# Editing a minibinder against a CobE/GbiG C-terminal domain

## The starting design

The starting design was an 83-residue minibinder directed at a CobE/GbiG C-terminal domain-containing protein from Acetobacteraceae.

Target sequence: MIVGGLGCRLEASPEAMVEVVKQAIATWGLPHCFAVPPFRARHAAVQAVAQFFSLPVRTVDLLALASAQPRCLTHSERARITMGFGSIAEGCALAALGPQGRLLGARLAGEGVTCAFATRAGRVFSR

Starting binder sequence: MRTKEEIALEMLRDADKVAGSEALRKLAREVLEEAKRSDDLAEALHMGFFRLARAHPELQAYELVVSFDKNGNVVGARLVRKQ

The predicted pose of the binder on its target:
Amino acid sequence: MIVGGLGCRLEASPEAMVEVVKQAIATWGLPHCFAVPPFRARHAAVQAVAQFFSLPVRTVDLLALASAQPRCLTHSERARITMGFGSIAEGCALAALGPQGRLLGARLAGEGVTCAFATRAGRVFSR
Amino acid sequence: MRTKEEIALEMLRDADKVAGSEALRKLAREVLEEAKRSDDLAEALHMGFFRLARAHPELQAYELVVSFDKNGNVVGARLVRKQ
């Protein structure tokens, strides 16, 4: 199960978000769903991604997002100052999967948009 | 007609009823100022409540419900007890 975390500014364009997600899919494969903070669920860029790829969008609890921050690879100073989180896209992907979630890589960024994919490491590859 | 300040105060008064303390009120003033200067009120309200709930665990029994009009403008913010 792969989850695509999304972050964006209020003024972000739908086209920019679709483009960064295309890059993420080329890198990590098709996700099963997207994950966003609750205040972005109605954003046009998020809706456009969900429609373009025909995939559902989930919101994540902000406390879960905060708990995921130590597992994130990238941190934004602006997001940290504004929201207390350094990593929205990575954090949302991890929060949606719970404590066993692992990033497939550092976030990808576009104009006012970010995207990061995570997967559950619950399958024991050594067993 | 409601201002960002009036909407944020609605949420903050709910929080004060649940977890009122000097520490909460100090943090609530910071949340209020952030909401007043924000061009994204829904974001500011959700982040404000998150900061309050992280600092005051009594609030974690509640969720923030943001109300919108048909044009997508924020018109209200209330705390509702989780079931």

The binder lay against the target mainly through its third helix. There, E43, H46 and M47 surrounded the target's loop residue F39, while F50 sat against a hydrophobic patch formed by the target's L62, L63, A66 and F85. The binder's D40 and E43 formed salt bridges with target R40. Outside that stretch, binder Q60 met target L63, and binder F68 met target R42.

All structures and changes in binding described here were computed, not measured.

## Trial 1: F50R/F68G

F50R/F68G was strongly disfavored by the calculation. The binder's F50 had covered the target's hydrophobic patch, and F68 had rested against target R42. The variant could not be placed reliably, so its contacts were unknown. Burying a charge could be costly, as could putting flexible glycine in a strand, but the two effects could not be separated.

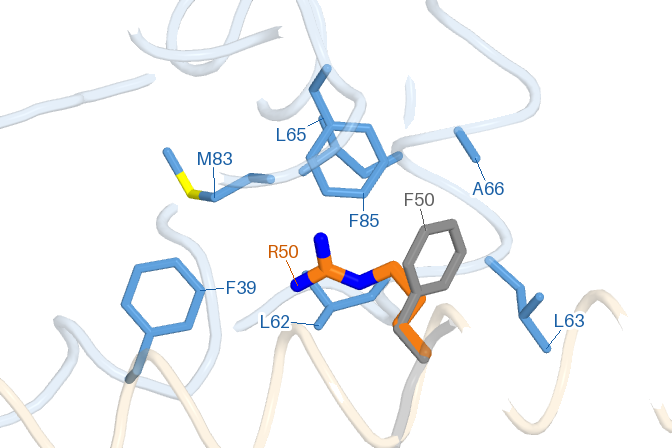
F50R laid onto the earlier design's pose near target L62, L63, A66 and F85, with the old side chain gray, the new one orange and target residues blue. In every panel, a dashed line is a polar contact in that particular model; the text goes by what most predictions agree on, which may be fewer bonds.

## Trial 2: E43I

E43I gave a poorer predicted binder. Isoleucine kept glutamate's contact with target F39 and reached M83, but could not form the salt bridge with R40. The binder's M47 also traded target M83 for G84, and its R54 met L63. The added hydrophobic contact apparently did not make up for losing a polar group.

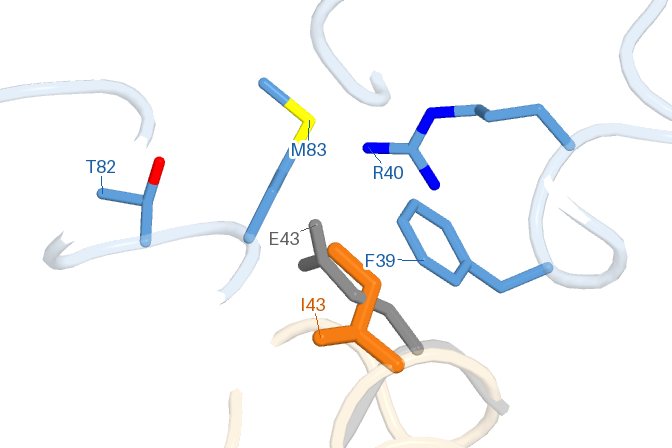
E43I with target F39, R40, T82 and M83.

## Trial 3: Q60E

Q60E was predicted to destabilize the complex. Glutamine, on the binder's fourth helix, had leaned against target L63, whereas glutamate only grazed it. The two are nearly the same size, so the likely problem was a charge that prefers water to a leucine surface.

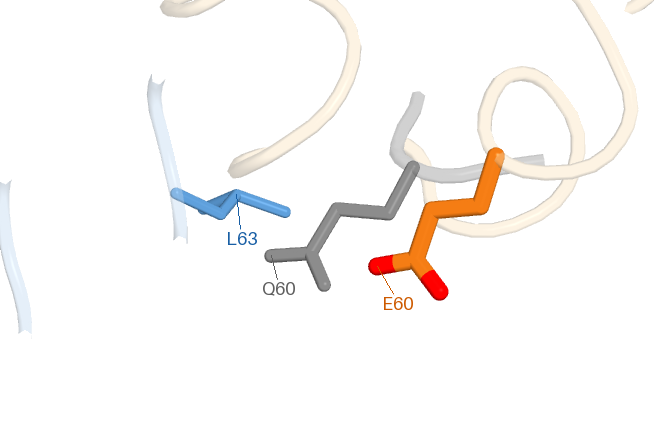
Q60E beside target L63.

## Trial 4: M47R

The M47R variant was expected to be a weaker binder. Methionine had lain among the target's F39, M83 and F85. Arginine retained M83 and F85 but lost F39, while binder R54 gained contact with target L63. These nonpolar surroundings probably offered little to compensate arginine's charge.

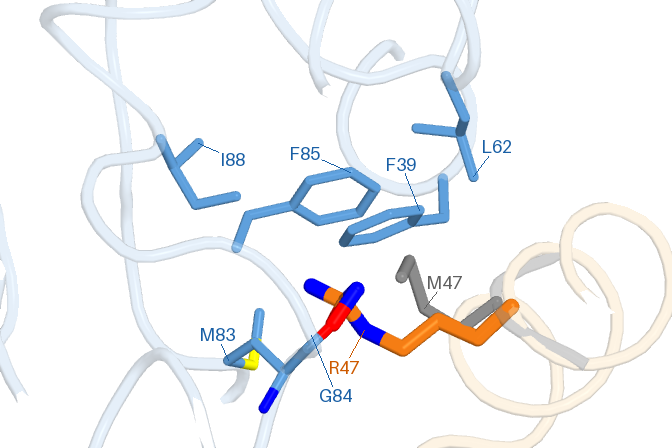
M47R among target F39, M83, G84 and F85.

## Trial 5: F50V

F50V was predicted to destabilize the complex severely. No dependable arrangement emerged to replace the one in which phenylalanine spanned the target's L62, L63, A66 and F85. Valine is hydrophobic too, but it was probably too short to cover that patch, and its branching near the backbone suits helices poorly.

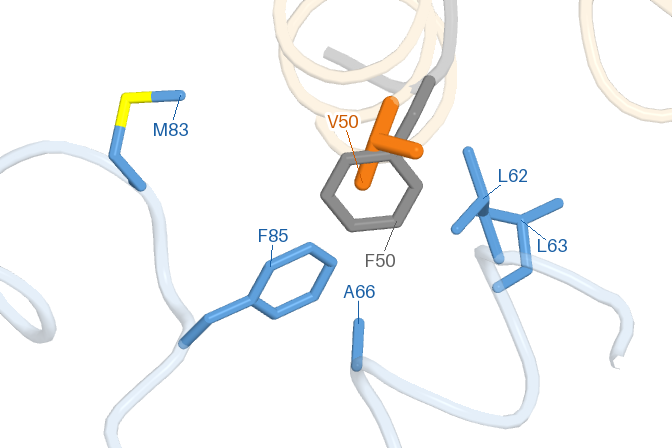
F50V near target L62, L63, A66 and F85.

## Trial 6: E43D

The calculation heavily disfavored E43D. Glutamate had touched target F39 while pairing with R40, and with aspartate the binder's position became uncertain. The charge was unchanged, which suggested that reach mattered, although aspartate's weaker tendency to form helices may have contributed. The starting design remained the best design so far.

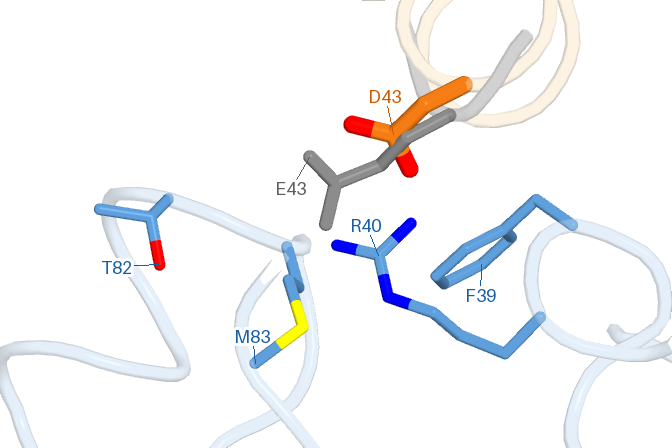
E43D with target F39, R40, T82 and M83.

## Trial 7: H46Y/F50Y

H46Y/F50Y produced a better predicted binder. The binder's Y46 lay against target P38 and F39, as histidine had, and Y50 kept phenylalanine's contacts with L62, L63, A66 and F85. Since the partners were unchanged, they did not explain the gain. Slightly larger aromatic side chains may have fitted more closely, but neither edit could be credited alone. Both were carried forward.

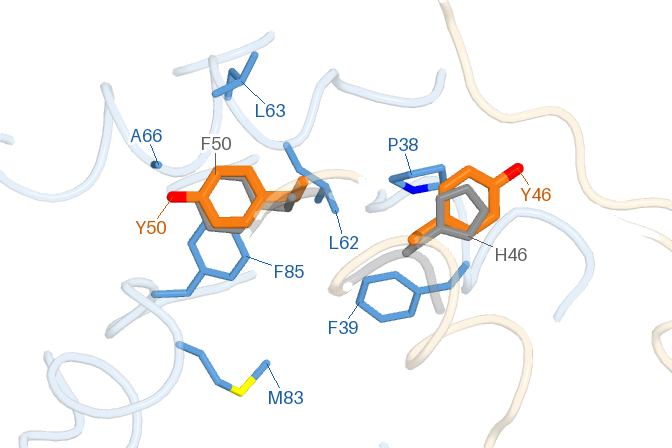
H46Y and F50Y against target P38, F39, L62, L63, A66 and F85.

## Trial 8: A42V

Adding A42V was predicted to stabilize the complex. Alanine, on the binder's third helix, had only brushed target F39, whereas valine made firm contact with the ring. Its extra methyl groups plausibly filled a small gap without introducing charge. This variant became the best design so far.

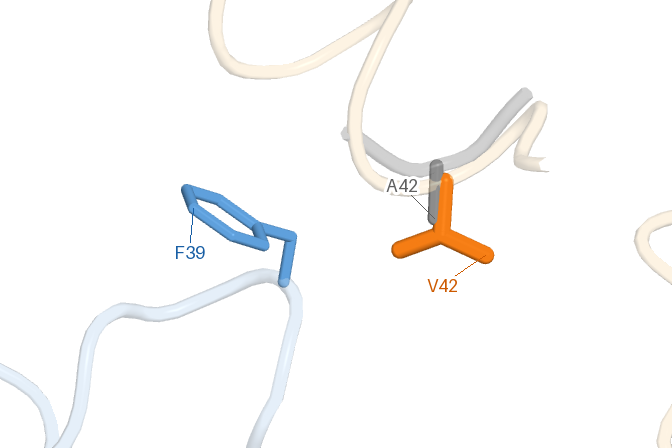
A42V beside target F39.

## Trial 9: V42R

With V42R, the design was expected to be a much weaker binder. The new arginine still touched target F39, as valine had, but it came close to the target's own R42. Repulsion between the positive charges was the likely cause, showing how a side chain can keep a contact and still clash with its wider surroundings. Valine was retained.

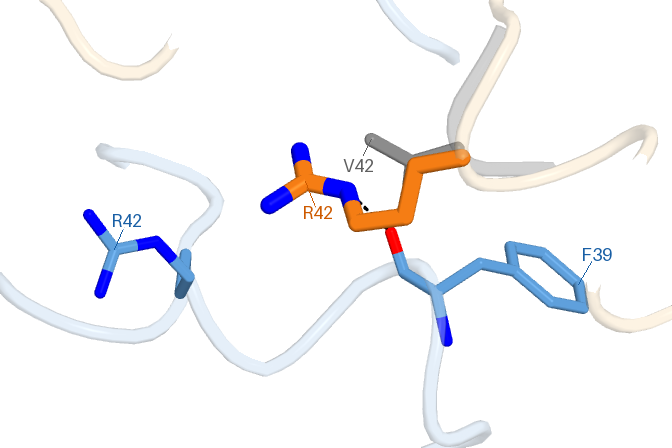
V42R near the target's F39 and R42.

## Trial 10: E43R/K82A

E43R/K82A left predicted binding about the same. Arginine gave up glutamate's salt bridge with target R40, kept F39, and added both contact with M83 and a hydrogen bond to the backbone of target T82. The binder's own position 82, in a loop, made no lasting contact as either lysine or alanine. The new interactions may have balanced the lost one, though the paired edit left this uncertain. Neither edit was kept.

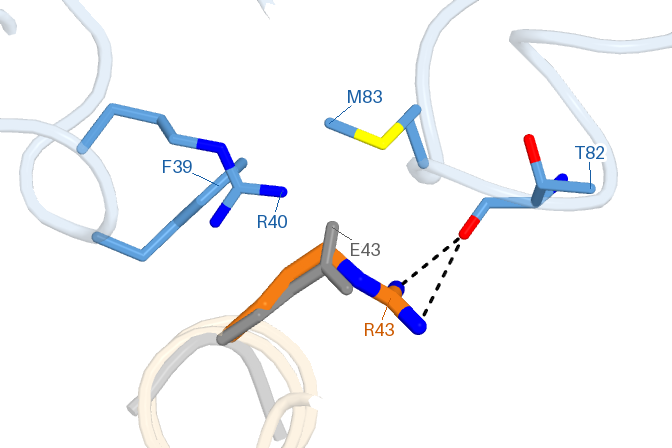
E43R with target F39, R40, T82 and M83.

## Trial 11: E43Q

E43Q was favored by the calculation. In place of the salt bridge with target R40, glutamine hydrogen-bonded to the backbone of T82, and it touched M83 as well as F39.

The salt bridge was therefore dispensable in the prediction. Glutamine offered the reach that aspartate lacked and the hydrogen-bond donor that isoleucine lacked, without bringing a positive charge toward target R40 as arginine would. That combination plausibly explained the gain, and Q43 joined the best design so far.

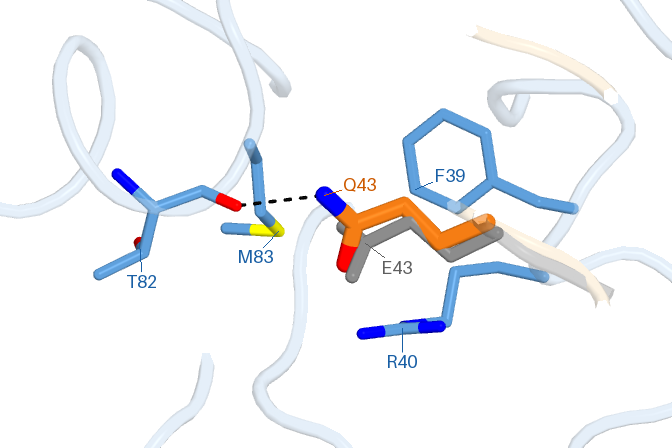
E43Q with target F39, R40, T82 and M83.

## Trial 12: Y50I

Y50I made a far poorer predicted binder. Isoleucine held on to target L62 and L63 but lost tyrosine's contacts with A66 and F85. The binder's Y46 picked up target L62, and its Q43 lost the hydrogen bond to T82. Incomplete coverage of the patch seemed to disturb other parts of the interface too, so Y50 stayed.

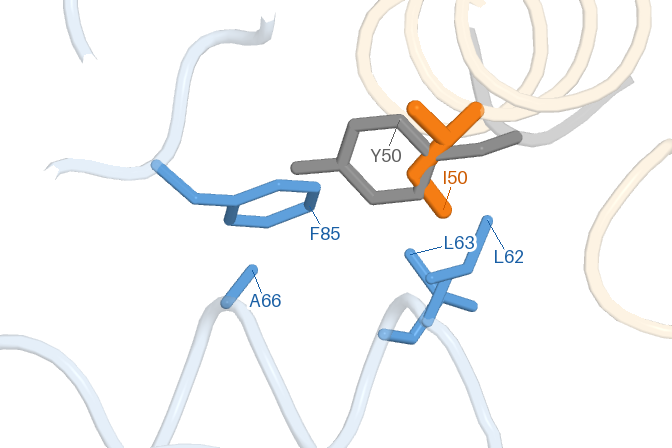
Y50I against target L62, L63, A66 and F85.

## Trial 13: D40V/F68D

The D40V/F68D pair was predicted to destabilize the complex. Valine preserved the binder loop's contact with target L10 but removed its salt bridge with R40. D68 stayed against target R42 and formed a salt bridge with it. Elsewhere, binder K82 paired with target D61, and binder Q43 lost contact with M83. New charge pairs thus did not guarantee a gain, although the cost could not be assigned to either edit. Both were dropped.

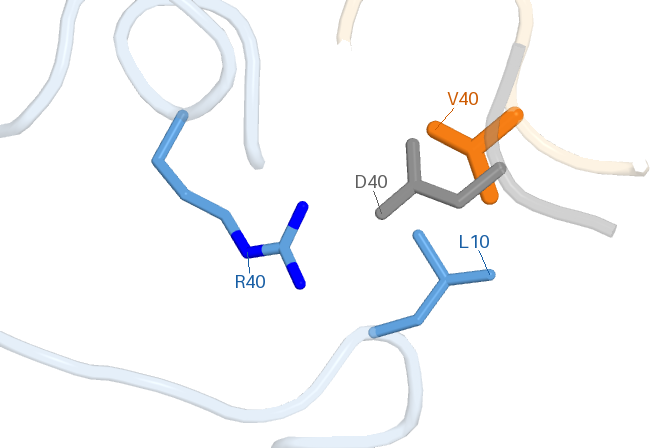
D40V beside target L10 and R40.

## Trial 14: M47F

The calculation was essentially indifferent to M47F. In the best design so far, methionine's contact was with target F85, and phenylalanine kept this while adding G84. The hydrogen bond from binder Q43 moved from the backbone of target T82 to that of M83. The site appeared to accept another large nonpolar residue without rewarding it, and methionine was retained.

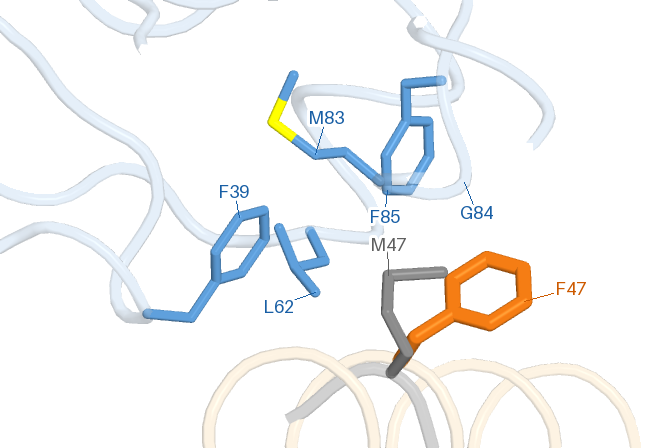
M47F among target F39, M83, G84 and F85.

## Trial 15: Y50V

Y50V was expected to bind far more weakly. Valine reached only target L62, abandoning L63, A66 and F85, while binder Y46 also came against L62. Together with F50V and Y50I, this suggested that the patch needed the breadth of an aromatic ring and that hydrophobicity alone was insufficient. The edit was discarded.

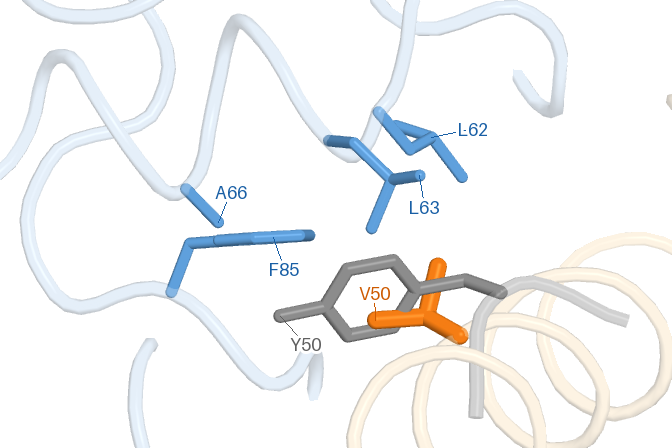
Y50V near target L62, L63, A66 and F85.

## Trial 16: Y46I

Y46I was strongly disfavored by the calculation. Tyrosine had lain against the target's P38 and F39, but the isoleucine variant had no reliable placement. Flat rings such as those of histidine and tyrosine can stack against proline and phenylalanine, and a branched aliphatic side chain probably could not reproduce that fit. Tyrosine was kept.

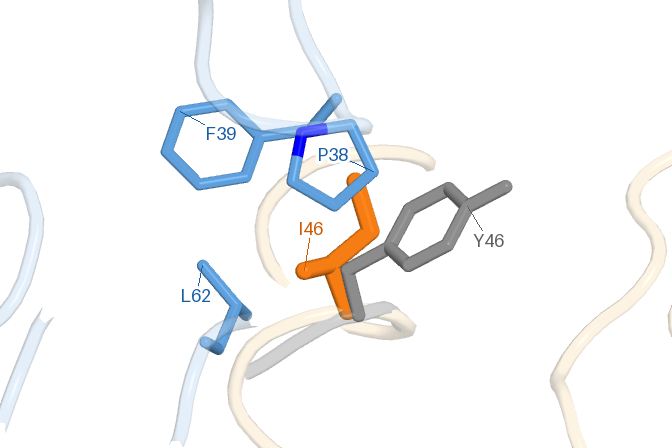
Y46I laid onto the earlier design's pose near target P38, F39 and L62.

## The final design

The best design overall came from trial 11 and carried A42V/E43Q/H46Y/F50Y, all on the third helix. It was a far better predicted binder than the starting design, and its interface was modelled with confidence.

Final binder sequence: MRTKEEIALEMLRDADKVAGSEALRKLAREVLEEAKRSDDLVQALYMGFYRLARAHPELQAYELVVSFDKNGNVVGARLVRKQ

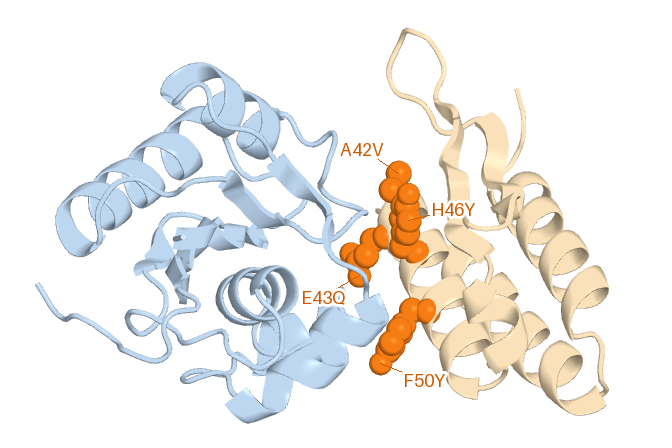
The whole final complex, with the target pale blue, the binder pale orange and the side chains that differ from the start as orange spheres.

## What this target wants from a binder

The predictions favored a helix presenting aromatic rings to two neighboring surfaces. Binder position 50 needed tyrosine or phenylalanine to span the target's L62, L63, A66 and F85, and position 46 needed a ring against P38 and F39. Tyrosine at both was the preferred combination, while the branched aliphatic replacements tried there carried large predicted penalties.

Around these anchors, the calculation favored a compact hydrophobic valine at binder position 42 against target F39. At 43 it favored glutamine, long, neutral and able to hydrogen-bond to the target backbone at T82. Position 47 accepted methionine or phenylalanine beside target F85, and neutral Q60 was preferred to glutamate beside target L63. The binder's D40 and F68, facing target R40 and R42, were retained, though neither was tested alone.

The changes to avoid, according to the predictions, were shortening position 43 or making it nonpolar, placing charges against nonpolar surfaces at 47 or 60, and putting a positive charge at binder position 42, close to the target's R42.